Researcher: The target is a bacterial antitoxin, or possibly one domain of it: MMDIAEATISKPLHRILSELTGAERFDIALHLATKDLVRLRLKEAEENLKMFAGRYGMSFDQFQRAWESGQIANRHSYEVERDFWEWEAAHTDRVKLNEMLDRLP

The starting binder is a nanobody, numbered sequentially along its chain: EVQLVESGGGLVQTGGSLRLSCTASGSISIFNSMGWYRQVPGTQYELVAGISSSGRIRYEDSVKGRFTISRDNAKNTLYLQMNSLKPEDTGMYYCAGLIGFLRTYSWGQGTQVTVSS

A model of the two together, with the target as the first chain:
Amino acid sequence: MMDIAEATISKPLHRILSELTGAERFDIALHLATKDLVRLRLKEAEENLKMFAGRYGMSFDQFQRAWESGQIANRHSYEVERDFWEWEAAHTDRVKLNEMLDRLP
Amino acid sequence: EVQLVESGGGLVQTGGSLRLSCTASGSISIFNSMGWYRQVPGTQYELVAGISSSGRIRYEDSVKGRFTISRDNAKNTLYLQMNSLKPEDTGMYYCAGLIGFLRTYSWGQGTQVTVSS
Repeated sequence: MMDIAEATISKPLHRILSELTGAERFDIALHLATKDLVRLRLKEAEENLKMFAGRYGMSFDQFQRAWESGQIANRHSYEVERDFWEWEAAHTDRVKLNEMLDRLP
Repeated sequence: EVQLVESGGGLVQTGGSLRLSCTASGSISIFNSMGWYRQVPGTQYELVAGISSSGRIRYEDSVKGRFTISRDNAKNTLYLQMNSLKPEDTGMYYCAGLIGFLRTYSWGQGTQVTVSS
């Protein structure tokens, strides 16, 4: 945890963090808020994974193989390439965010 | 905001080569994916080549074997080596990058590639 002097944090921010986390100490409140932000991002990544799996009717591993073999309709269209980028990013983000949670006991 | 600036476009004869560069104002390691898009006016953007943070590379079918994407994290630069150029490769070439959990795309302003017969 980085040392954060209370004099550098606005009172409205400290009060909001205390109310949201239930912690009076700023360093504890910040730790808890950061952990919740990581959890929120993880939930968003998992929602994206489910959305893409539903859109294509397959897992990402299956999608990669189907894309490589030319079985994905319009695989070079802007929309499908964007979906590939975002689906892949959701997978790597899920890993990264879980690692962040592991560092925030 | 990481800015992307392309360079290296120009006029070249059929069969010629060009090397495009895309220099970032910050670390390119923040991007889950980076790539080169192209557009001929009045058509859709198409991804020409992309590279992920894990090193996975994808090429559009018509450029495979002729174009090579690469990146240099130390220089915060993405490259596209274009060999055996054809008139149908003519277009505006854009560098782009995605930060997934921020749902943020960065785009360059583009560099024109014109291949004459």

Modeller: Every structure and outcome here is computed, not measured in an experiment.

Researcher: With serine 33 to arginine in the binder's CDR1, does it become less sticky toward the target?

Modeller: Yes, it is predicted to be far less sticky. Ser33 rests against the target's Trp85, whereas the arginine variant has no reliable placement on the target. Such a long side chain may simply not fit there.

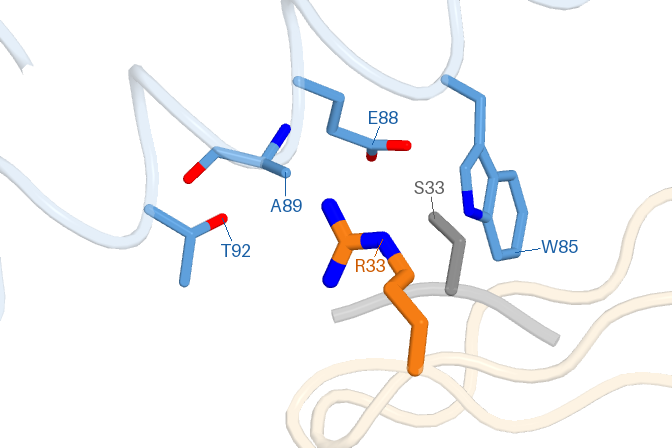
Serine 33 to arginine near the target's Trp85, Glu88, Ala89 and Thr92, with the old side chain gray, the new one orange and target residues blue. These views use one predicted model apiece and draw its polar contacts as dashes; the description keeps to bonds found in a majority of the models.

Researcher: After arginine 58 to lysine in CDR2, how well does it bind?

Modeller: Probably about as well as before, so the starting design remains the running best. Arg58 lies against the target's Trp67 and Phe84 and forms a salt bridge with Glu81. Lysine loses that bridge but stays against both rings and reaches Trp85. Elsewhere, the binder's Asp61 loses its bridge to the target's Arg75, while Ser54 gains a hydrogen bond to Glu88. The changes appear to cancel.

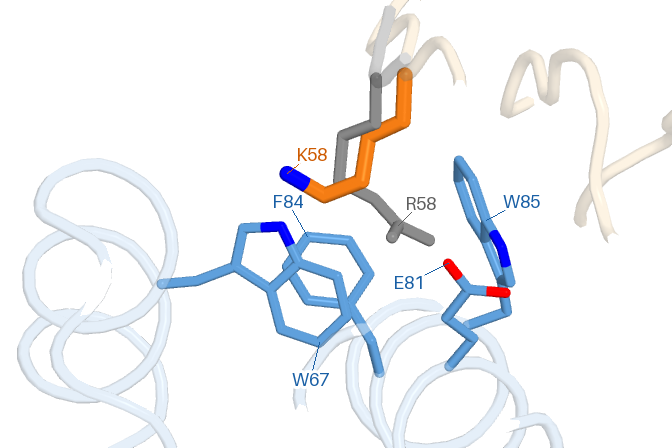
Arginine 58 to lysine, with the target's Trp67, Glu81, Phe84 and Trp85.

Researcher: Does the asparagine 32 to tyrosine variant, in CDR1, bind less well than the running best?

Modeller: Yes, less well in the prediction. Asn32 touches the target's Ala89 and hydrogen-bonds to Asp93. Tyrosine keeps both interactions and also presses against Thr92 and Asp93, so the contacts don't explain the decline.

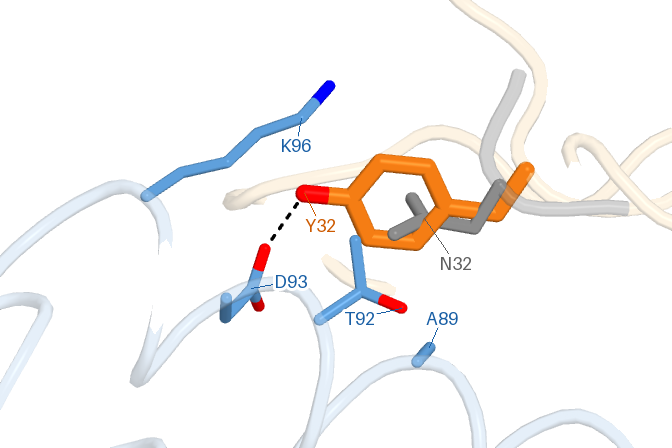
Asparagine 32 to tyrosine, with the target's Ala89, Thr92, Asp93 and Lys96.

Researcher: Does binding rise after asparagine 32 to lysine?

Modeller: No, predicted binding falls sharply. One might expect lysine to turn the hydrogen bond with the target's Asp93 into a salt bridge, but no convincing complex emerges. Taken with tyrosine, this suggests the position prefers a compact side chain.

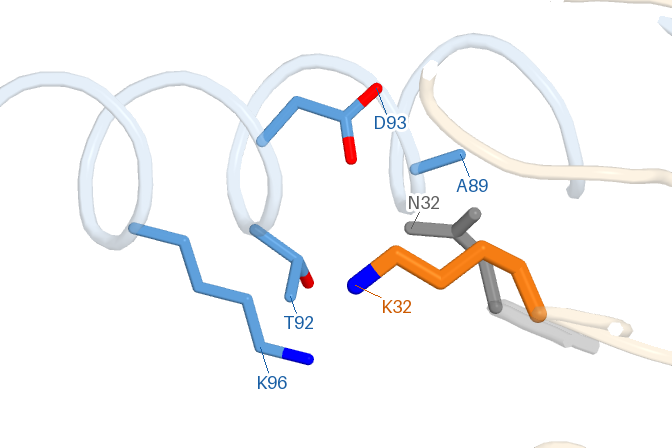
Asparagine 32 to lysine, with the target's Ala89, Thr92, Asp93 and Lys96.

Researcher: Does tyrosine 105 to phenylalanine, in CDR3, make the binder less sticky?

Modeller: Yes, it is expected to be less sticky. Tyr105 lies against the target's Glu86 and hydrogen-bonds to it. Without the hydroxyl, the ring leaves Glu86 and meets Tyr78, Arg82 and Trp85 instead. The binder's Arg56 also trades its salt bridge with Glu88 for one with Glu68. The hydroxyl plausibly helps hold this region in place.

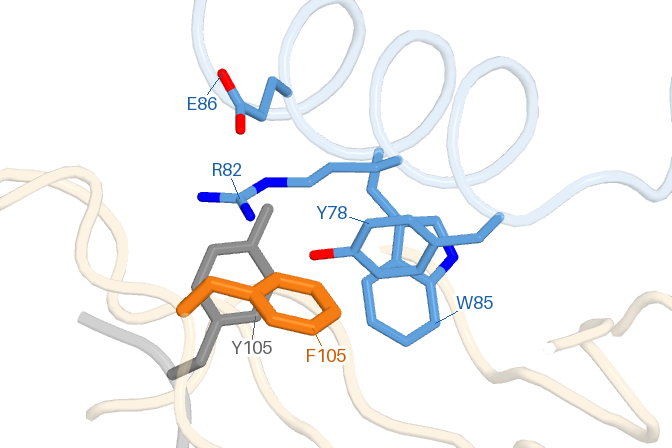
Tyrosine 105 to phenylalanine, with the target's Tyr78, Arg82, Trp85 and Glu86.

Researcher: How well does it bind after tyrosine 105 to asparagine?

Modeller: Probably far less well, and its position on the target becomes uncertain. Asparagine can donate a hydrogen bond, but it lacks the reach and broad face that tyrosine offers the target's Glu86. The site seems to need both ring and hydroxyl.

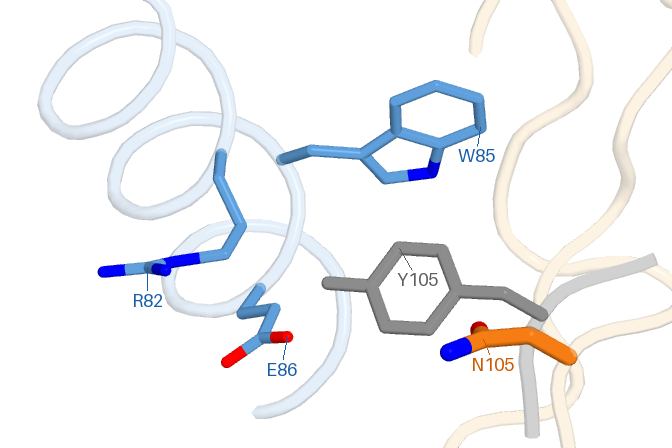
Tyrosine 105 to asparagine, with the target's Arg82, Trp85 and Glu86.

Researcher: Does the glycine 100 to aspartate variant, in CDR3, bind less well than the running best?

Modeller: No, it is modelled to bind about as well, and glycine stays. Gly100 only grazes the target's Ala89 and Asp93. Aspartate forms a salt bridge with Lys96 but also sits near the negative Asp93, so attraction and repulsion may offset each other. The binder's Leu98 also loses touch with Trp85, while Leu102 meets Arg41.

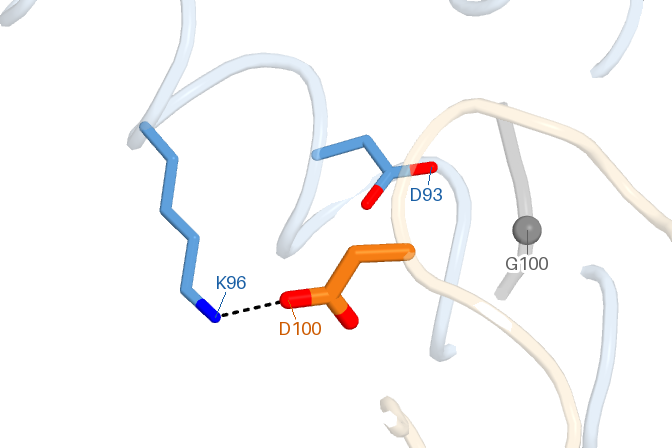
Glycine 100 to aspartate, with the target's Asp93 and Lys96 and the old binder overlaid on the new pose.

Researcher: Does binding rise after serine 33 to asparagine, in CDR1?

Modeller: Yes, it is predicted to rise, and this variant becomes the running best. Asparagine keeps serine's contact with the target's Trp85 and adds a hydrogen bond to Glu88. A modestly larger, neutral side chain seems to suit a spot between an aromatic ring and an acid, without arginine's bulk.

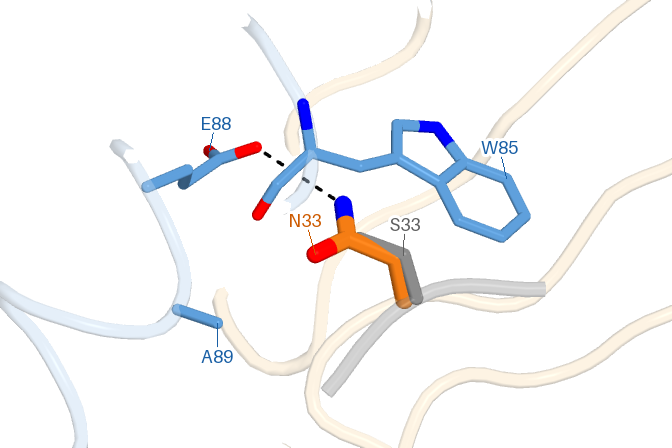
Serine 33 to asparagine, with the target's Trp85, Glu88 and Ala89.

Researcher: With methionine 34 to leucine, also in CDR1, is the binder less sticky?

Modeller: No, it is computed to be about equally sticky, so methionine stays. Either side chain just brushes the target's Trp85, which probably leaves little to gain from this hydrophobic swap. The backbone of the binder's Phe101 loses a hydrogen bond to the target's Arg41, at no evident cost.

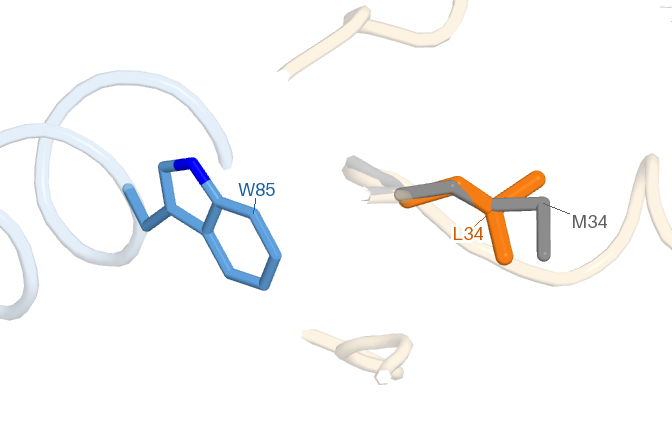
Methionine 34 to leucine, with the target's Trp85.

Researcher: After arginine 103 to tyrosine in CDR3, how well does it bind?

Modeller: Probably better than before, making this the new running best, with Asn33 retained. Arg103 pairs with the target's Glu86 in the starting design, but once Asn33 is present it merely skims Asn48. Tyrosine lays its ring on Ala89 and Ala90 and hydrogen-bonds to Asp93. Those small alanines likely leave room for a flat ring against the helix. The binder's Asn32 also gains a hydrogen bond to the backbone of Ala89, although Asn33 loses its bond to Glu88 and Phe101 its bond to Arg41.

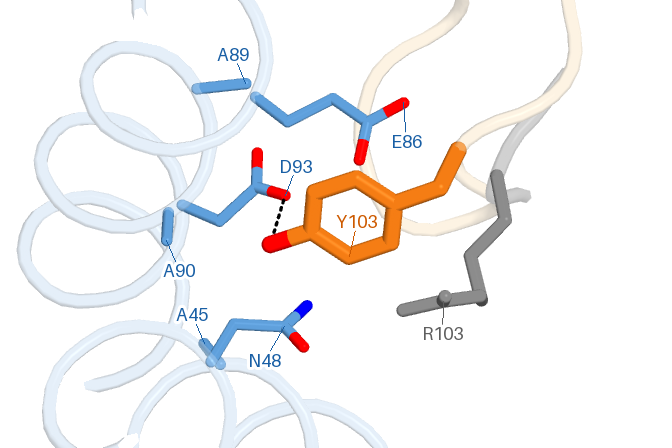
Arginine 103 to tyrosine, with the target's Ala45, Asn48, Glu86, Ala89, Ala90 and Asp93.

Researcher: Does the serine 52 to glutamate variant, in CDR2, bind less well than the running best?

Modeller: Yes, it is predicted to bind less well. Ser52 makes only faint contact with the target's Glu88. Glutamate reaches Phe84 but brings its negative charge close to Glu88, and the binder's Arg56 loses its salt bridge there. Hydrogen bonds gained by the binder's Asn33 and Ser53 apparently cannot make up for that.

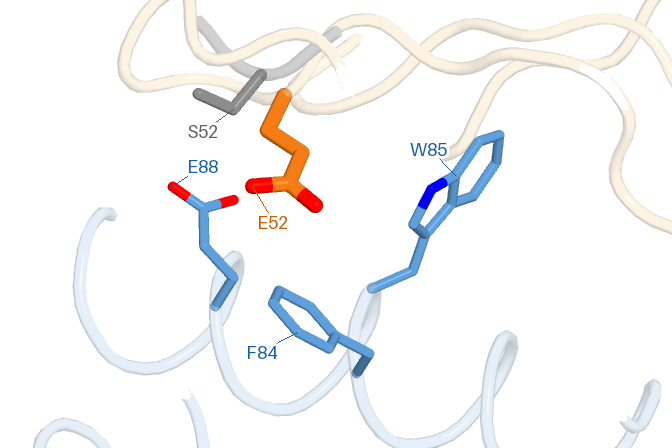
Serine 52 to glutamate, with the target's Phe84, Trp85 and Glu88.

Researcher: Does binding rise after leucine 98 to isoleucine, in CDR3?

Modeller: No, computed binding falls steeply. Both residues sit against the target's Trp85 and Glu86, so the contacts offer no explanation. Isoleucine branches closer to the backbone, which might disturb the fit or the loop's shape.

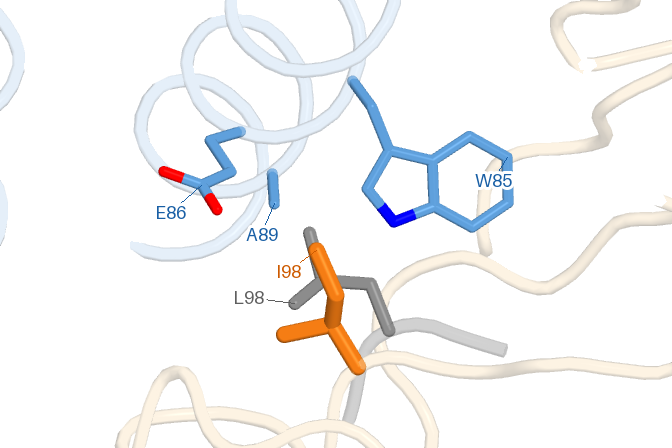
Leucine 98 to isoleucine, with the target's Trp85, Glu86 and Ala89.

Researcher: Does arginine 58 to tyrosine, in CDR2, make the binder less sticky?

Modeller: Yes, less sticky by prediction. Tyrosine keeps the contact with the target's Trp67 and hydrogen-bonds to His76, but gives up Phe84 and the Glu81 salt bridge. The binder's Glu60 and Asp61 also stop nestling against His76. Since lysine is tolerated without that bridge, what matters may be a flexible, positive side chain that spans both aromatic rings.

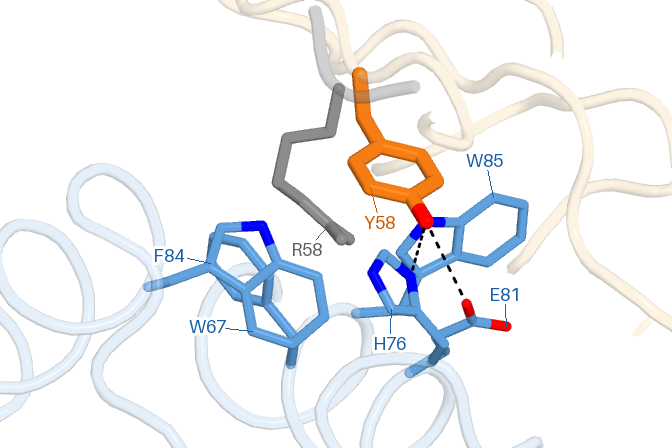
Arginine 58 to tyrosine, with the target's Trp67, His76, Glu81, Phe84 and Trp85.

Researcher: How well does it bind after alanine 96 to isoleucine, at the base of CDR3?

Modeller: Probably about as well as before, so alanine is kept. Ala96 hardly reaches the target's Trp85, while isoleucine makes full contact. Several binder residues already surround that ring, so further hydrophobic surface may add little.

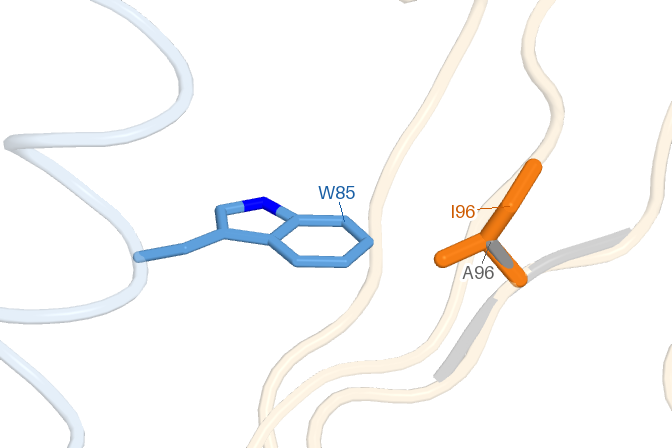
Alanine 96 to isoleucine, with the target's Trp85.

Researcher: Does the phenylalanine 101 to glycine variant, in CDR3, bind less well than the running best?

Modeller: Yes, it is expected to bind less well. Phe101 covers the target's Asp93, Lys96, Leu97 and Met100. Glycine preserves the backbone hydrogen bond to Asp93 but leaves this partly hydrophobic patch bare, which is the likely cost. The binder's Asn32 also shifts its hydrogen bond from Asp93 to Thr92.

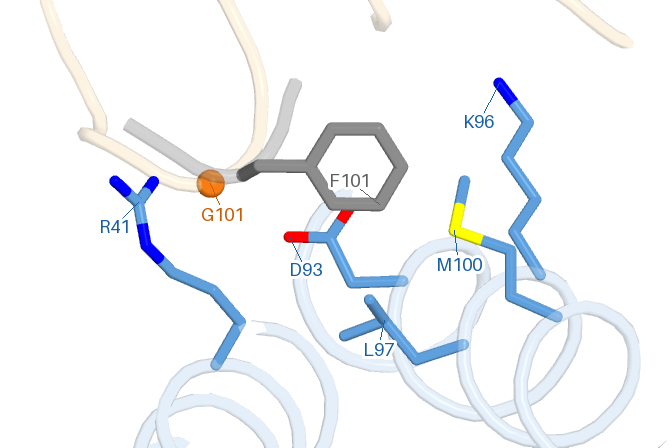
Phenylalanine 101 to glycine, with the target's Arg41, Asp93, Lys96, Leu97 and Met100.

Researcher: Does binding rise after asparagine 33 to serine, restoring the original CDR1 residue?

Modeller: No, modelled binding falls. Both residues touch the target's Trp85, and Asn33 has no bond to Glu88 in the running best, so that bond cannot be its whole advantage. With serine, the binder's Tyr37 and Tyr105 slip off Trp85 while Ser52 and Arg58 move onto it, and Tyr105 no longer lies against Glu86. Asparagine may help seat the surrounding residues.

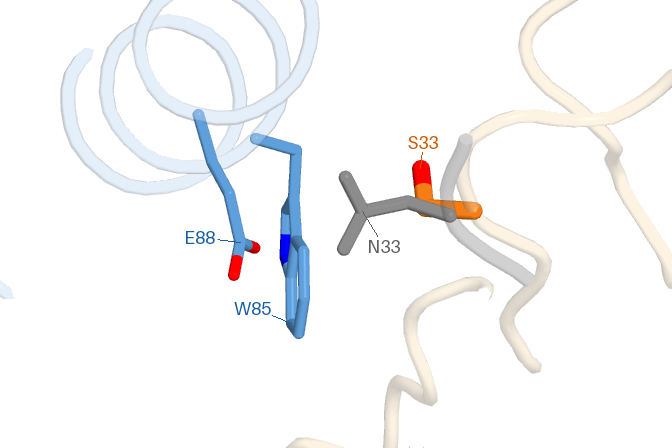
Asparagine 33 to serine, with the target's Trp85 and Glu88.

Researcher: With asparagine 33 to aspartate, does the binder become less sticky?

Modeller: Yes, far less sticky in the prediction, with no trustworthy binding arrangement. Aspartate has nearly the shape of the asparagine resting on the target's Trp85, so charge is the likely cause: it would put an acid beside Glu88.

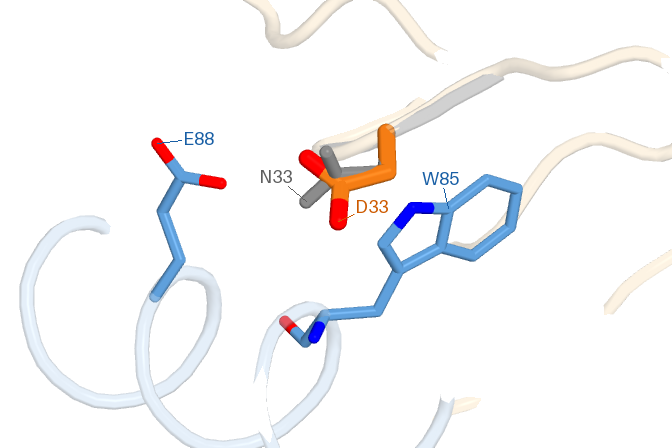
Asparagine 33 to aspartate, with the target's Trp85 and Glu88 and the variant overlaid on the earlier design's pose.

Researcher: Which design comes out best overall?

Modeller: The one with two mutations, serine 33 to asparagine and arginine 103 to tyrosine. It is predicted to bind far better than the starting design, with a confidently modelled interface. Its sequence is: EVQLVESGGGLVQTGGSLRLSCTASGSISIFNNMGWYRQVPGTQYELVAGISSSGRIRYEDSVKGRFTISRDNAKNTLYLQMNSLKPEDTGMYYCAGLIGFLYTYSWGQGTQVTVSS

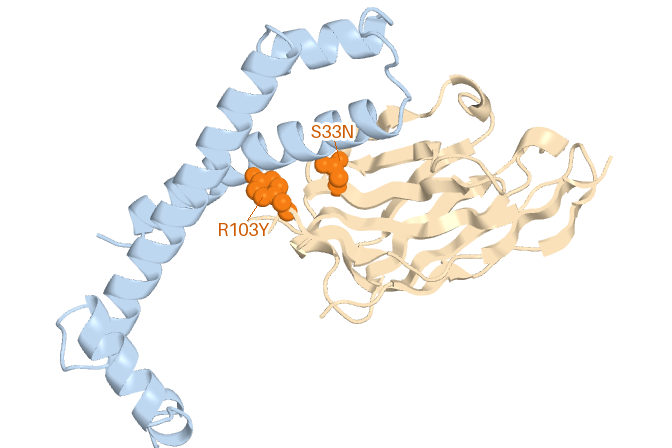
The whole final complex, with the target pale blue, the binder pale orange and the side chains that differ from the start as orange spheres.

Researcher: What does this target want from a binder?

Modeller: The predictions favor covering its acidic, aromatic helical face from Tyr78 to Met100. The target's Trp85 is central, surrounded by the binder's Asn33, Tyr37, Leu47, Leu98 and Tyr105. Framework residues also hold the target's Tyr78 and, through Asp61, its Arg75 and His76, though these go untested.

In CDR1, the predictions favor compact, neutral asparagines at 32 and 33. In CDR2, they favor arginine or lysine at 58, across the target's Trp67 and Phe84, and leaving the binder's Arg56 paired with Glu88. In CDR3, they favor leucine at 98, phenylalanine at 101 over the target's Leu97 and Met100, and tyrosines at 103 and 105, which combine ring contact with hydrogen bonds to Asp93 and Glu86 respectively.

They disfavor acids at binder positions 33 and 52 near the target's Glu88, long or bulky residues at 32 and 33 even when positively charged, tyrosine at 58, isoleucine at 98, and removing the ring at 101 or the hydroxyl at 105. The mutations tried at 34, 96 and 100 make little predicted difference.